The target was NatA, an N-terminal acetyltransferase from bilaterian animals, which attaches acetyl groups to the amino termini of proteins. The site was a helical stretch rich in aromatic residues, together with neighbouring loops, and the binder was a 118-residue nanobody.

Target sequence: MNIRCARPEDLMNMQHCNLLCLPENYQMKYYFYHGLSWPQLSYVAEDEDGKIVGYVLAKMEEDPEDQVPHGHITSLAVKRSHRRLGLAQKLMDQASRAMVECFDAQYVSLHVRKSNRAALHLYTNTLKFSISEIEPKYYADGEDAYAMRRVLKDFKDKSTKDTPSVKAIKDTPGKKDKSKKDGDTSKEKTDTTNKETRES

Starting nanobody: EVQLQESGGGLVQAGGSLRLSCAASGSLSKFAIMGWYRQAPGKQREVVAVILSSGIIKYVDSVKGRFTISRDNAKNTVYLQMNSLKPEDTAVYYCNVDYKRRPFVEEWGKGTLVTVSS

Modelled complex:
Amino acid sequence: MNIRCARPEDLMNMQHCNLLCLPENYQMKYYFYHGLSWPQLSYVAEDEDGKIVGYVLAKMEEDPEDQVPHGHITSLAVKRSHRRLGLAQKLMDQASRAMVECFDAQYVSLHVRKSNRAALHLYTNTLKFSISEIEPKYYADGEDAYAMRRVLKDFKDKSTKDTPSVKAIKDTPGKKDKSKKDGDTSKEKTDTTNKETRES
Amino acid sequence: EVQLQESGGGLVQAGGSLRLSCAASGSLSKFAIMGWYRQAPGKQREVVAVILSSGIIKYVDSVKGRFTISRDNAKNTVYLQMNSLKPEDTAVYYCNVDYKRRPFVEEWGKGTLVTVSS
């Protein structure tokens, strides 16, 4: 099992890994948007035959309202046959580390359907995300989303636990934005969601 | 909700040029992907050209070297300059955008007809 940075030739196979869950009409162009604009941020898990069995698709948020650089997880998927191997965590850790190293990201965000209890459990309990707000009618069918985030200090501070380190205090002056855009009231979703729903 | 209005279509002889415009009712900075698509009679809609928010541009092979996509952020307008037009370019041309923060939400214009006569 190998985890590596995604290459442009992987994008169709990443989409195939995710095929069963999504309307596909414009996924391929959105995969290209991620892969061309942030080639450092997406990762694949391969089996011994080089077949993609899981992936994470990630970007940096452009023009963040709080002016704090942060990443966003657009899609995380692991094939059912390869779940319970910790691949979702490994993929997320690689993407998150790259966000810090390449773009000085302070946190990473994502959206999950309020009804998706398994994904919520995974993100909260295994992947250490917290709910930052509820976005009403975020998905095309009108379902609300939890907006979730994880502060990324752990990836800045992982080199050693036995040395005193000066911790960066990320002191936001009370302006965590509400993740709502002016004038954009369209209800649509991030949805690539063969998200790993079981932990071993 | 953003509205898209195409203009600039019409009848032109082979070898001629047209410039299509797509005026958006809001800022182009909201879009991850802006593009032109076309649908010829009896065929499926196909991509012609896209421009990403990063500035990266891609064309379908059949138009490379003849068509140029561009944008003017001050005018909230995306353009398609079409040179050396061929009868095979005859189609309804559609503007399409995808949002940065809502990756599966897209908006379509109503289309503008381009007819290239021999």

Residues are numbered sequentially along each chain, without an antibody numbering scheme. At the start, all three of the nanobody's binding loops (CDR1, CDR2 and CDR3) met the target's helical stretch between Lys29 and Ser37, and the latter two also reached its acidic loop at Glu61 to Asp63. Every structure and outcome here was computed, and none was checked by experiment.

## Trial 1: positions 30 and 99

The binder received isoleucine in place of Lys30 in CDR1 and histidine in place of Tyr99 in CDR3. The lysine had no lasting contact with the target, and the tyrosine only grazed target Tyr30. Against this target, the variant was predicted to be a far worse binder than the parent sequence, meaning the best design up to that point. It could not be placed reliably, so contacts offered no explanation and neither edit could be singled out.

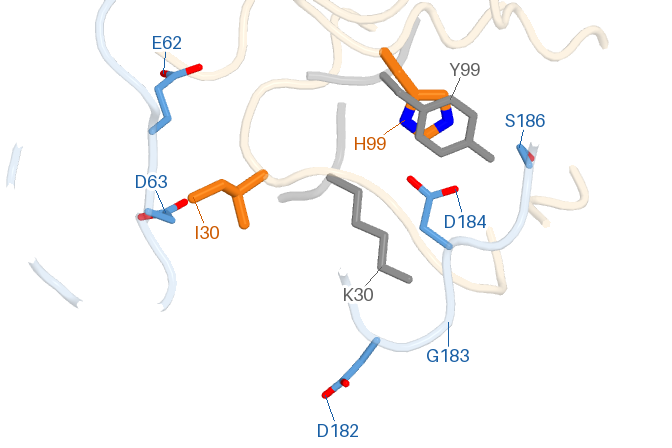
Isoleucine in place of Lys30 and histidine in place of Tyr99 are overlaid on the parent pose, with old side chains gray, new ones orange and target residues, including Glu62, Asp63 and Asp182, blue. Only one of the repeated predictions is pictured each time, with dashes for its possible hydrogen bonds; only those that persist from model to model count as bonds in the text.

## Trial 2: position 32

Tryptophan went in place of Ala32, a CDR1 residue resting against target Tyr33. The prediction was that this probably impaired binding. The indole reached target Lys29, Tyr30 and Tyr33, but the nanobody shifted, costing its Ile33 the packing on target Lys29 and Tyr33 and its Asn96 a hydrogen bond. The large ring seemed to gain contacts at its neighbours' expense.

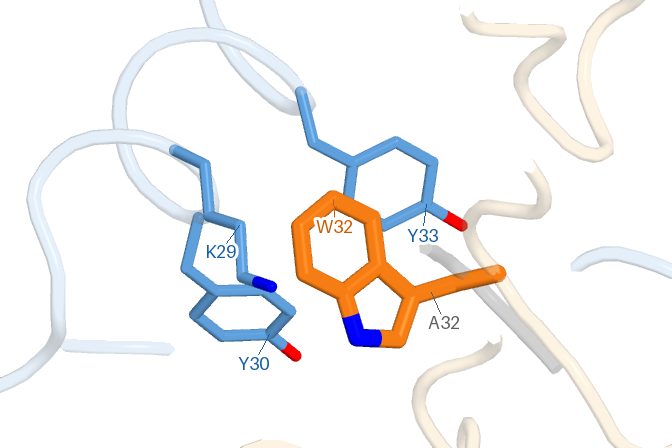
Tryptophan in place of Ala32 is shown with target Lys29, Tyr30 and Tyr33.

## Trial 3: positions 52 and 96

This trial put glycine in place of Leu52 in CDR2, which lay against target Leu36, and tyrosine in place of Asn96 in CDR3, which hydrogen-bonded to target Lys29. Binding was expected to be far weaker than the parent sequence's. No dependable pose emerged. Lost hydrophobic packing or crowding by the tyrosine could have been responsible.

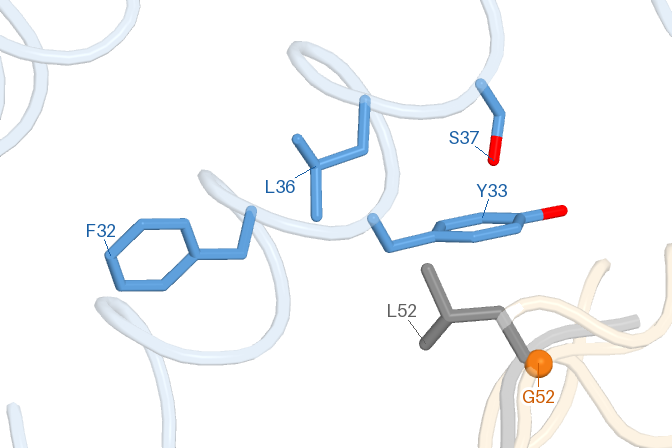
Glycine in place of Leu52 is overlaid on the parent pose beside target Phe32, Tyr33 and Leu36.

## Trial 4: position 96

Glycine in place of Asn96 removed a binder side chain that hydrogen-bonded to target Lys29. By the model's reckoning, the variant bound about as well as the parent sequence, which was retained. The glycine made no steady contact, while in a shifted pose binder Arg102 met target Arg198 and binder Glu106 bonded to target Gln27. The asparagine's bond was apparently dispensable or compensated.

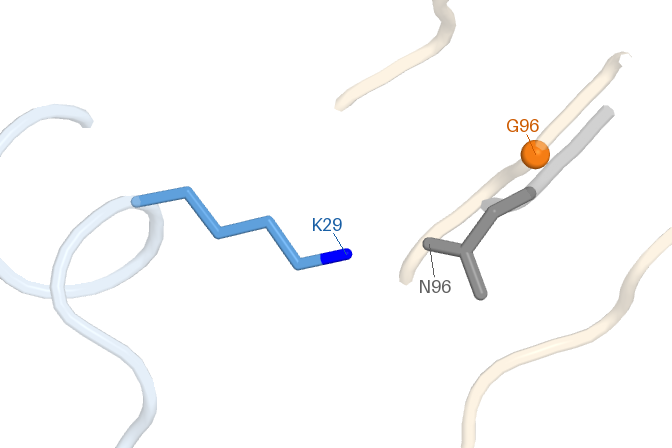
Glycine in place of Asn96 is shown with target Lys29.

## Trial 5: position 33

Leucine was tried in place of Ile33, which sat in CDR1 against target Lys29 and Tyr33. For this target, the variant was modelled as a worse binder than the parent sequence. Leucine kept the same partners in a shifted pose, so the contacts alone did not explain the drop. Isoleucine's shape may have fitted better.

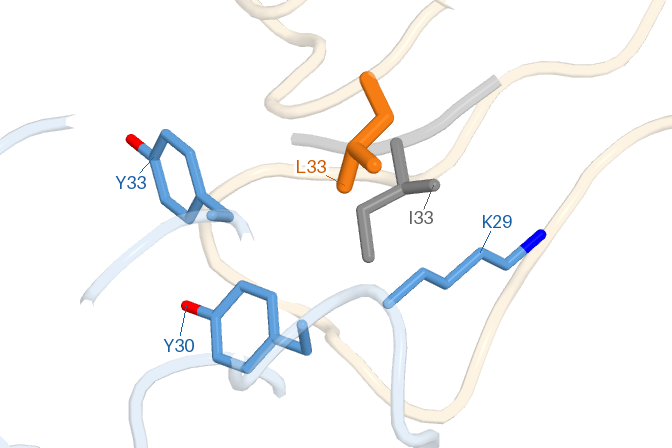
Leucine in place of Ile33 appears beside target Lys29, Tyr30 and Tyr33.

## Trial 6: position 52

The edit was phenylalanine in place of Leu52, the CDR2 residue against target Leu36. Going by the prediction, it probably improved binding, and it entered the parent sequence. The ring covered target Phe32, Tyr33 and Leu36. As the pose adjusted, binder Ser53 gained a hydrogen bond to target Tyr33, and binder Ser54 settled against target Ser37. A broad aromatic side chain likely suited this aromatic helix face.

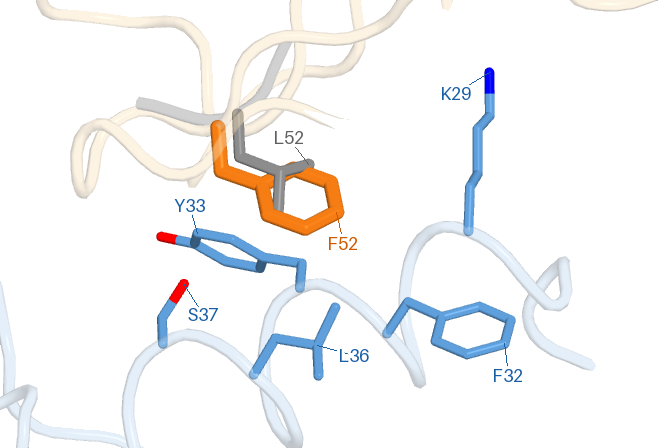
Phenylalanine in place of Leu52 is shown with target Phe32, Tyr33 and Leu36.

## Trial 7: positions 52 and 99

The binder took glutamate in place of Phe52, which covered target Phe32, Tyr33 and Leu36, and leucine in place of Tyr99, which brushed target Tyr30. Expected binding was much weaker than the parent sequence's, and the pose was too uncertain to read. A charge against a hydrophobic patch was a plausible cause, but the loss of Tyr99, shared with trial 1, could also have mattered.

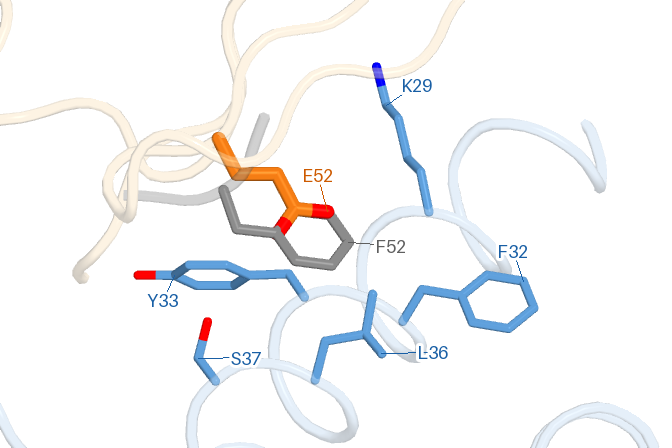
Glutamate in place of Phe52 is shown with target Phe32, Tyr33 and Leu36.

## Trial 8: positions 33 and 58

Glutamine went in place of Ile33 in CDR1, by now touching target Lys29, Tyr30 and Tyr33, and aspartate in place of Lys58 in CDR2, which leaned on target Leu36. The model rated the variant a far weaker binder than the parent sequence and found no convincing placement. Both edits reduced the nonpolar surface offered to the helix, so either might have contributed.

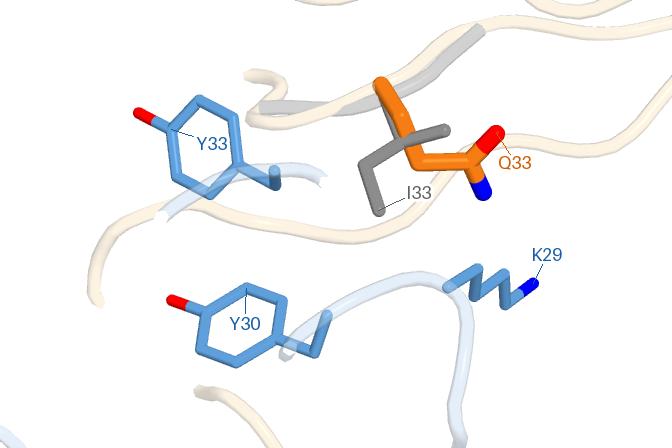
Glutamine in place of Ile33 is overlaid on the parent pose beside target Lys29, Tyr30 and Tyr33.

## Trial 9: position 101

Leucine was put in place of Arg101, a CDR3 residue in glancing contact with target Glu61, Glu65, Tyr138 and Arg198. Toward the target, this was a worse predicted binder than the parent sequence. Leucine only skimmed target Glu61 and Tyr138, and binder Phe104 lost touch with target Glu24 as the pose moved. A positive charge near the acidic loop may have helped even without close packing.

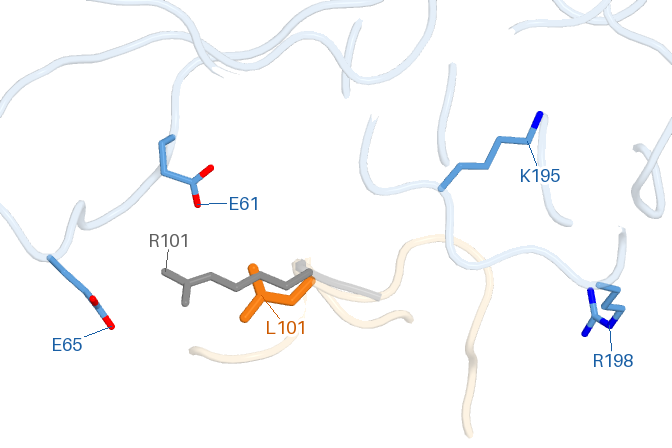
Leucine in place of Arg101 appears with target Glu61, Glu65 and Arg198.

## Trial 10: position 98

Asparagine in place of Asp98 neutralised a CDR3 residue that lay against target Lys29 and formed a salt bridge with it. As modelled, the edit probably made little difference to binding, and it was not kept. Asparagine hydrogen-bonded to the same lysine, suggesting that a polar group of similar size could stand in for the charge.

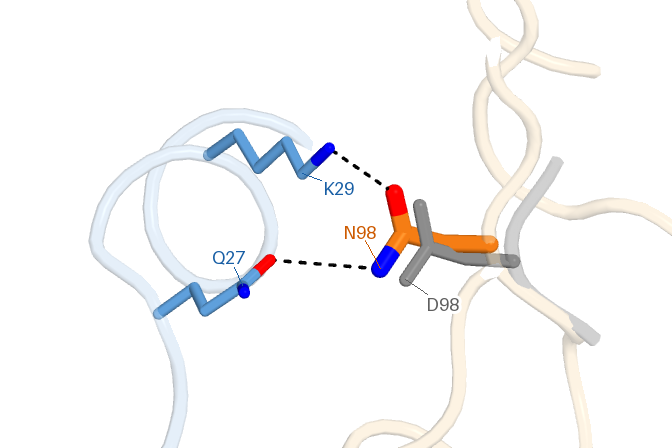
Asparagine in place of Asp98 is shown with target Gln27 and Lys29.

## Trial 11: position 102

Asparagine went in place of Arg102, which extended from CDR3 to rest on target Arg198. Binding was expected to be on par with that of the parent sequence, which stayed unchanged. The asparagine touched and hydrogen-bonded to target Thr197 instead, apparently an even trade along the target's tail.

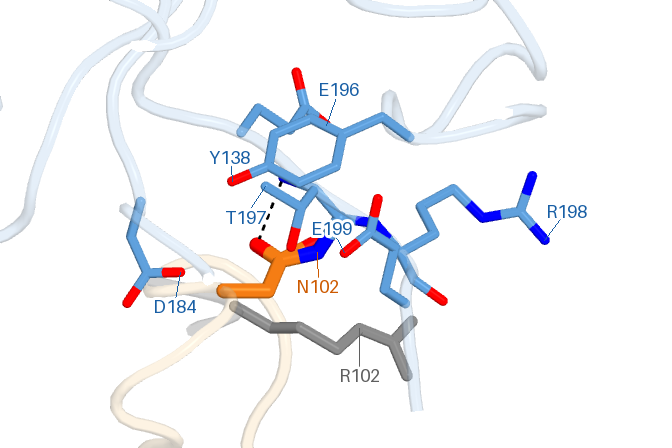
Asparagine in place of Arg102 is shown with target Thr197, Arg198 and Glu199.

## Trial 12: position 33

Valine in place of Ile33 shortened the binder side chain lying against target Lys29, Tyr30 and Tyr33. In the model's estimation, the variant was a weaker binder than the parent sequence. The pose shifted, and valine scarcely reached target Lys29 and Tyr33. Together with the leucine result, this suggested that both isoleucine's length and its branching mattered.

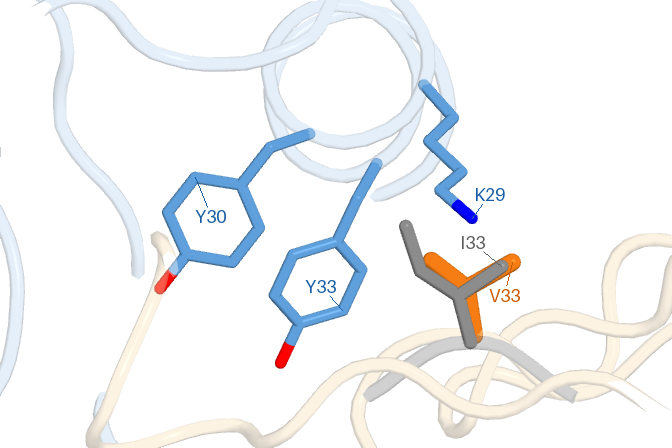
Valine in place of Ile33 appears beside target Lys29, Tyr30 and Tyr33.

## Trial 13: position 104

The edit was tyrosine in place of Phe104, a CDR3 residue touching target Glu24, Asn25, Tyr26, Lys195 and Arg198. Against the target, the variant was computed to be a better binder than the parent sequence, and it was carried forward. The tyrosine lay against target Tyr26, Tyr30 and Thr74. Binder Asp98 also gained contact with target Tyr30, and binder Arg101 bonded to the backbone of target Asp63. The benefit may have come from reseating the ring among the target's tyrosines, since no hydrogen bond appeared for the added hydroxyl.

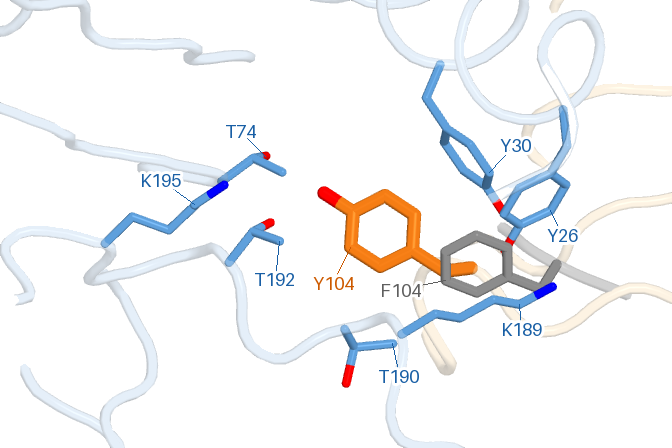
Tyrosine in place of Phe104 is shown with target Tyr26, Tyr30 and Thr74.

## Trial 14: positions 54 and 100

This trial combined threonine in place of Ser54 in CDR2 with glycine in place of Lys100 in CDR3. The serine had touched and hydrogen-bonded to target Ser37, while the lysine had lain on target Glu62 and formed a salt bridge with target Asp63. According to the prediction, the pair probably improved binding, and both edits joined the parent sequence.

Threonine kept the hydrogen bond and added packing on target Trp38 and Glu62, whereas glycine only grazed target Tyr30 and Tyr33. In the shifted pose, binder Ile56 reached target Ser37 and binder Arg102 reached target Tyr138 and Tyr139, though binder Arg101 lost its backbone bond. The extra methyl, a more flexible CDR3 or both could have accounted for the gain.

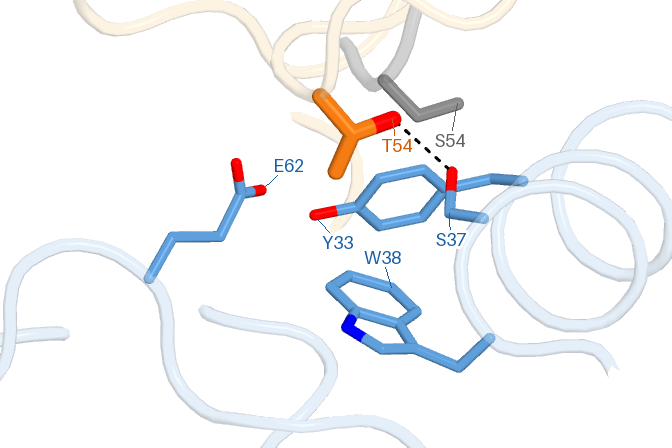
Threonine in place of Ser54 is shown with target Ser37, Trp38 and Glu62.

## Trial 15: position 98

Glutamate went in place of binder Asp98, which now nestled against target Lys29 and Tyr30, with a salt bridge to the first and a hydrogen bond to the second. The expectation was far weaker binding than the parent sequence's. Glutamate kept the salt bridge but lost the packing and the hydrogen bond, and the nanobody moved, parting its Lys58 from target Phe32 while gaining contacts elsewhere. As asparagine had been tolerated in an earlier parent sequence, length seemed more important here than charge.

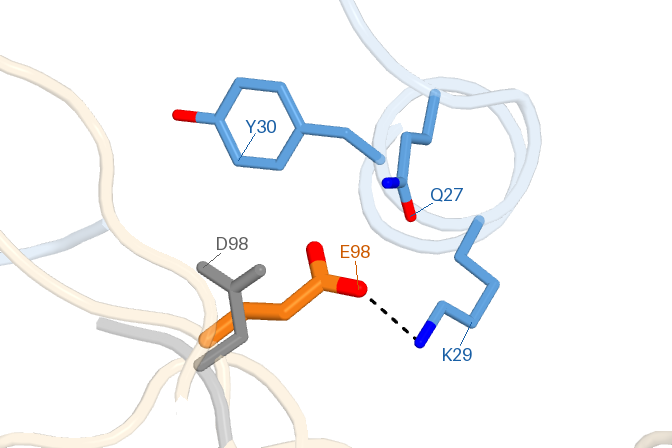
Glutamate in place of Asp98 appears with target Gln27, Lys29 and Tyr30.

## Trial 16: position 101

Lysine was tried in place of binder Arg101, which at this stage only brushed target Asp182. By the model's account, the variant was about as good a binder as the parent sequence, and it was not adopted. Lysine formed a salt bridge with target Glu61 and lay against target Lys181 and Asp182. Either positive side chain seemed adequate in these acidic surroundings.

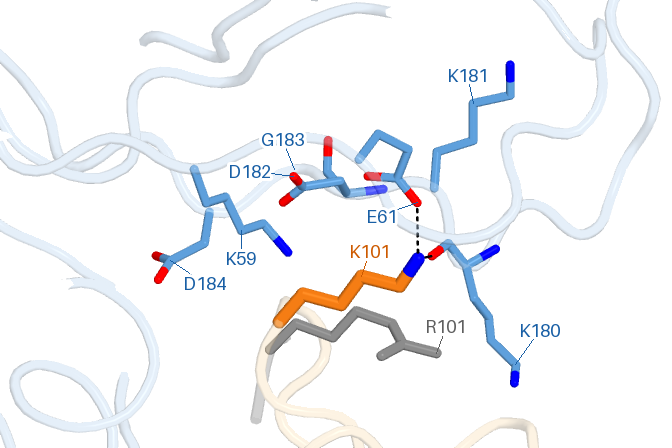
Lysine in place of Arg101 is shown with target Glu61, Lys181 and Asp182.

## Trial 17: positions 56 and 102

The edits were leucine in place of Ile56 in CDR2 and lysine in place of Arg102 in CDR3. The isoleucine had rested on target Leu36 and Ser37. The arginine had touched target Tyr138, Tyr139 and Glu199, hydrogen-bonding to the glutamate's backbone. For this target, the variant was predicted to be a far worse binder than the parent sequence. Leucine hardly met target Leu36, and lysine kept the tyrosines but lost target Glu199. Both positions gave up contacts, so either could have driven the decline.

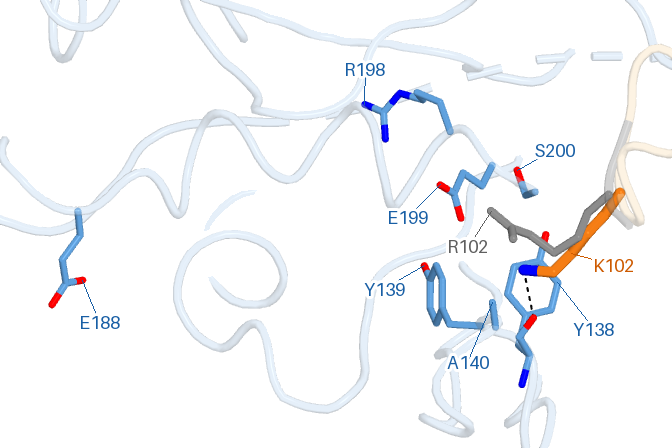
Lysine in place of Arg102 is shown with target Tyr138, Tyr139 and Glu199.

## Trial 18: positions 100 and 101

CDR3 received lysine in place of Gly100, which skimmed target Tyr30 and Tyr33, and aspartate in place of Arg101, which brushed target Asp182. As computed, the pair probably impaired binding. The restored lysine lay on target Glu62 and made backbone hydrogen bonds with target Tyr30 and Lys59. However, the aspartate sat near the like charge of target Glu61, and binder Arg102 left target Tyr138 and Tyr139. Repulsion and rearrangement of the loop were both plausible causes.

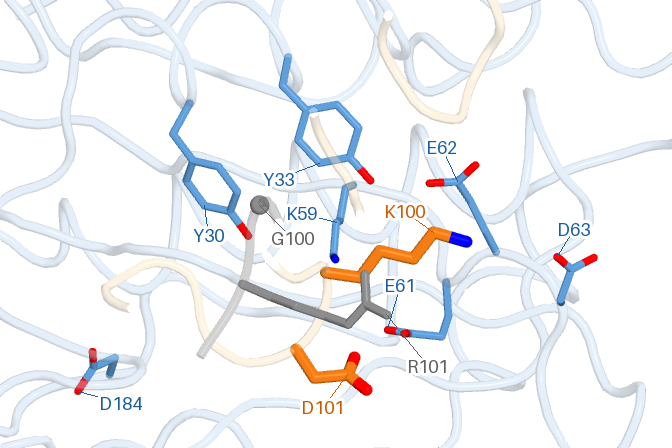
Lysine in place of Gly100 and aspartate in place of Arg101 appear with target Tyr30, Lys59, Glu61 and Glu62.

## The resulting design

The best design came from trial 14 and was predicted to bind far better than the starting nanobody. It carried phenylalanine in place of Leu52, threonine in place of Ser54, glycine in place of Lys100 and tyrosine in place of Phe104.

Final sequence: EVQLQESGGGLVQAGGSLRLSCAASGSLSKFAIMGWYRQAPGKQREVVAVIFSTGIIKYVDSVKGRFTISRDNAKNTVYLQMNSLKPEDTAVYYCNVDYGRRPYVEEWGKGTLVTVSS

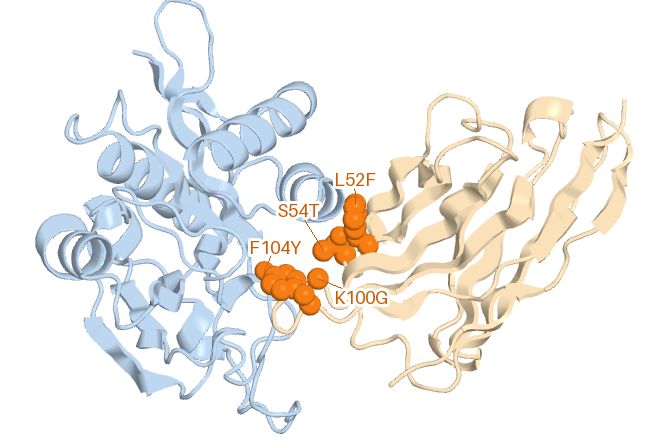
The whole final complex is shown with the target pale blue, the binder pale orange and the side chains that differ from the start as orange spheres.

## What the predictions favoured

The predictions favoured close nonpolar packing on the target's helix, with isoleucine at binder position 33, phenylalanine at 52, tyrosine at 104 and a small residue at 32. Binder Ile56 and Lys58 extended this surface, though neither was edited alone. Target Lys29 was best met by a short polar side chain at binder position 98, with binder Glu106 supplying a further salt bridge.

Toward the target's acidic loop, the preference was for a positive charge at binder position 101, and for threonine at 54 with glycine at 100, which were supported only as a pair. Binder Arg102 was replaceable early on but may have mattered once it reached target Tyr138 and Tyr139.

The single edits to avoid in the binder were tryptophan at 32, leucine or valine at 33, glutamate at 98 and leucine at 101. Paired edits also argued, less firmly, against glycine or an acid at 52, an acid at 58 or 101, and replacing binder Tyr99.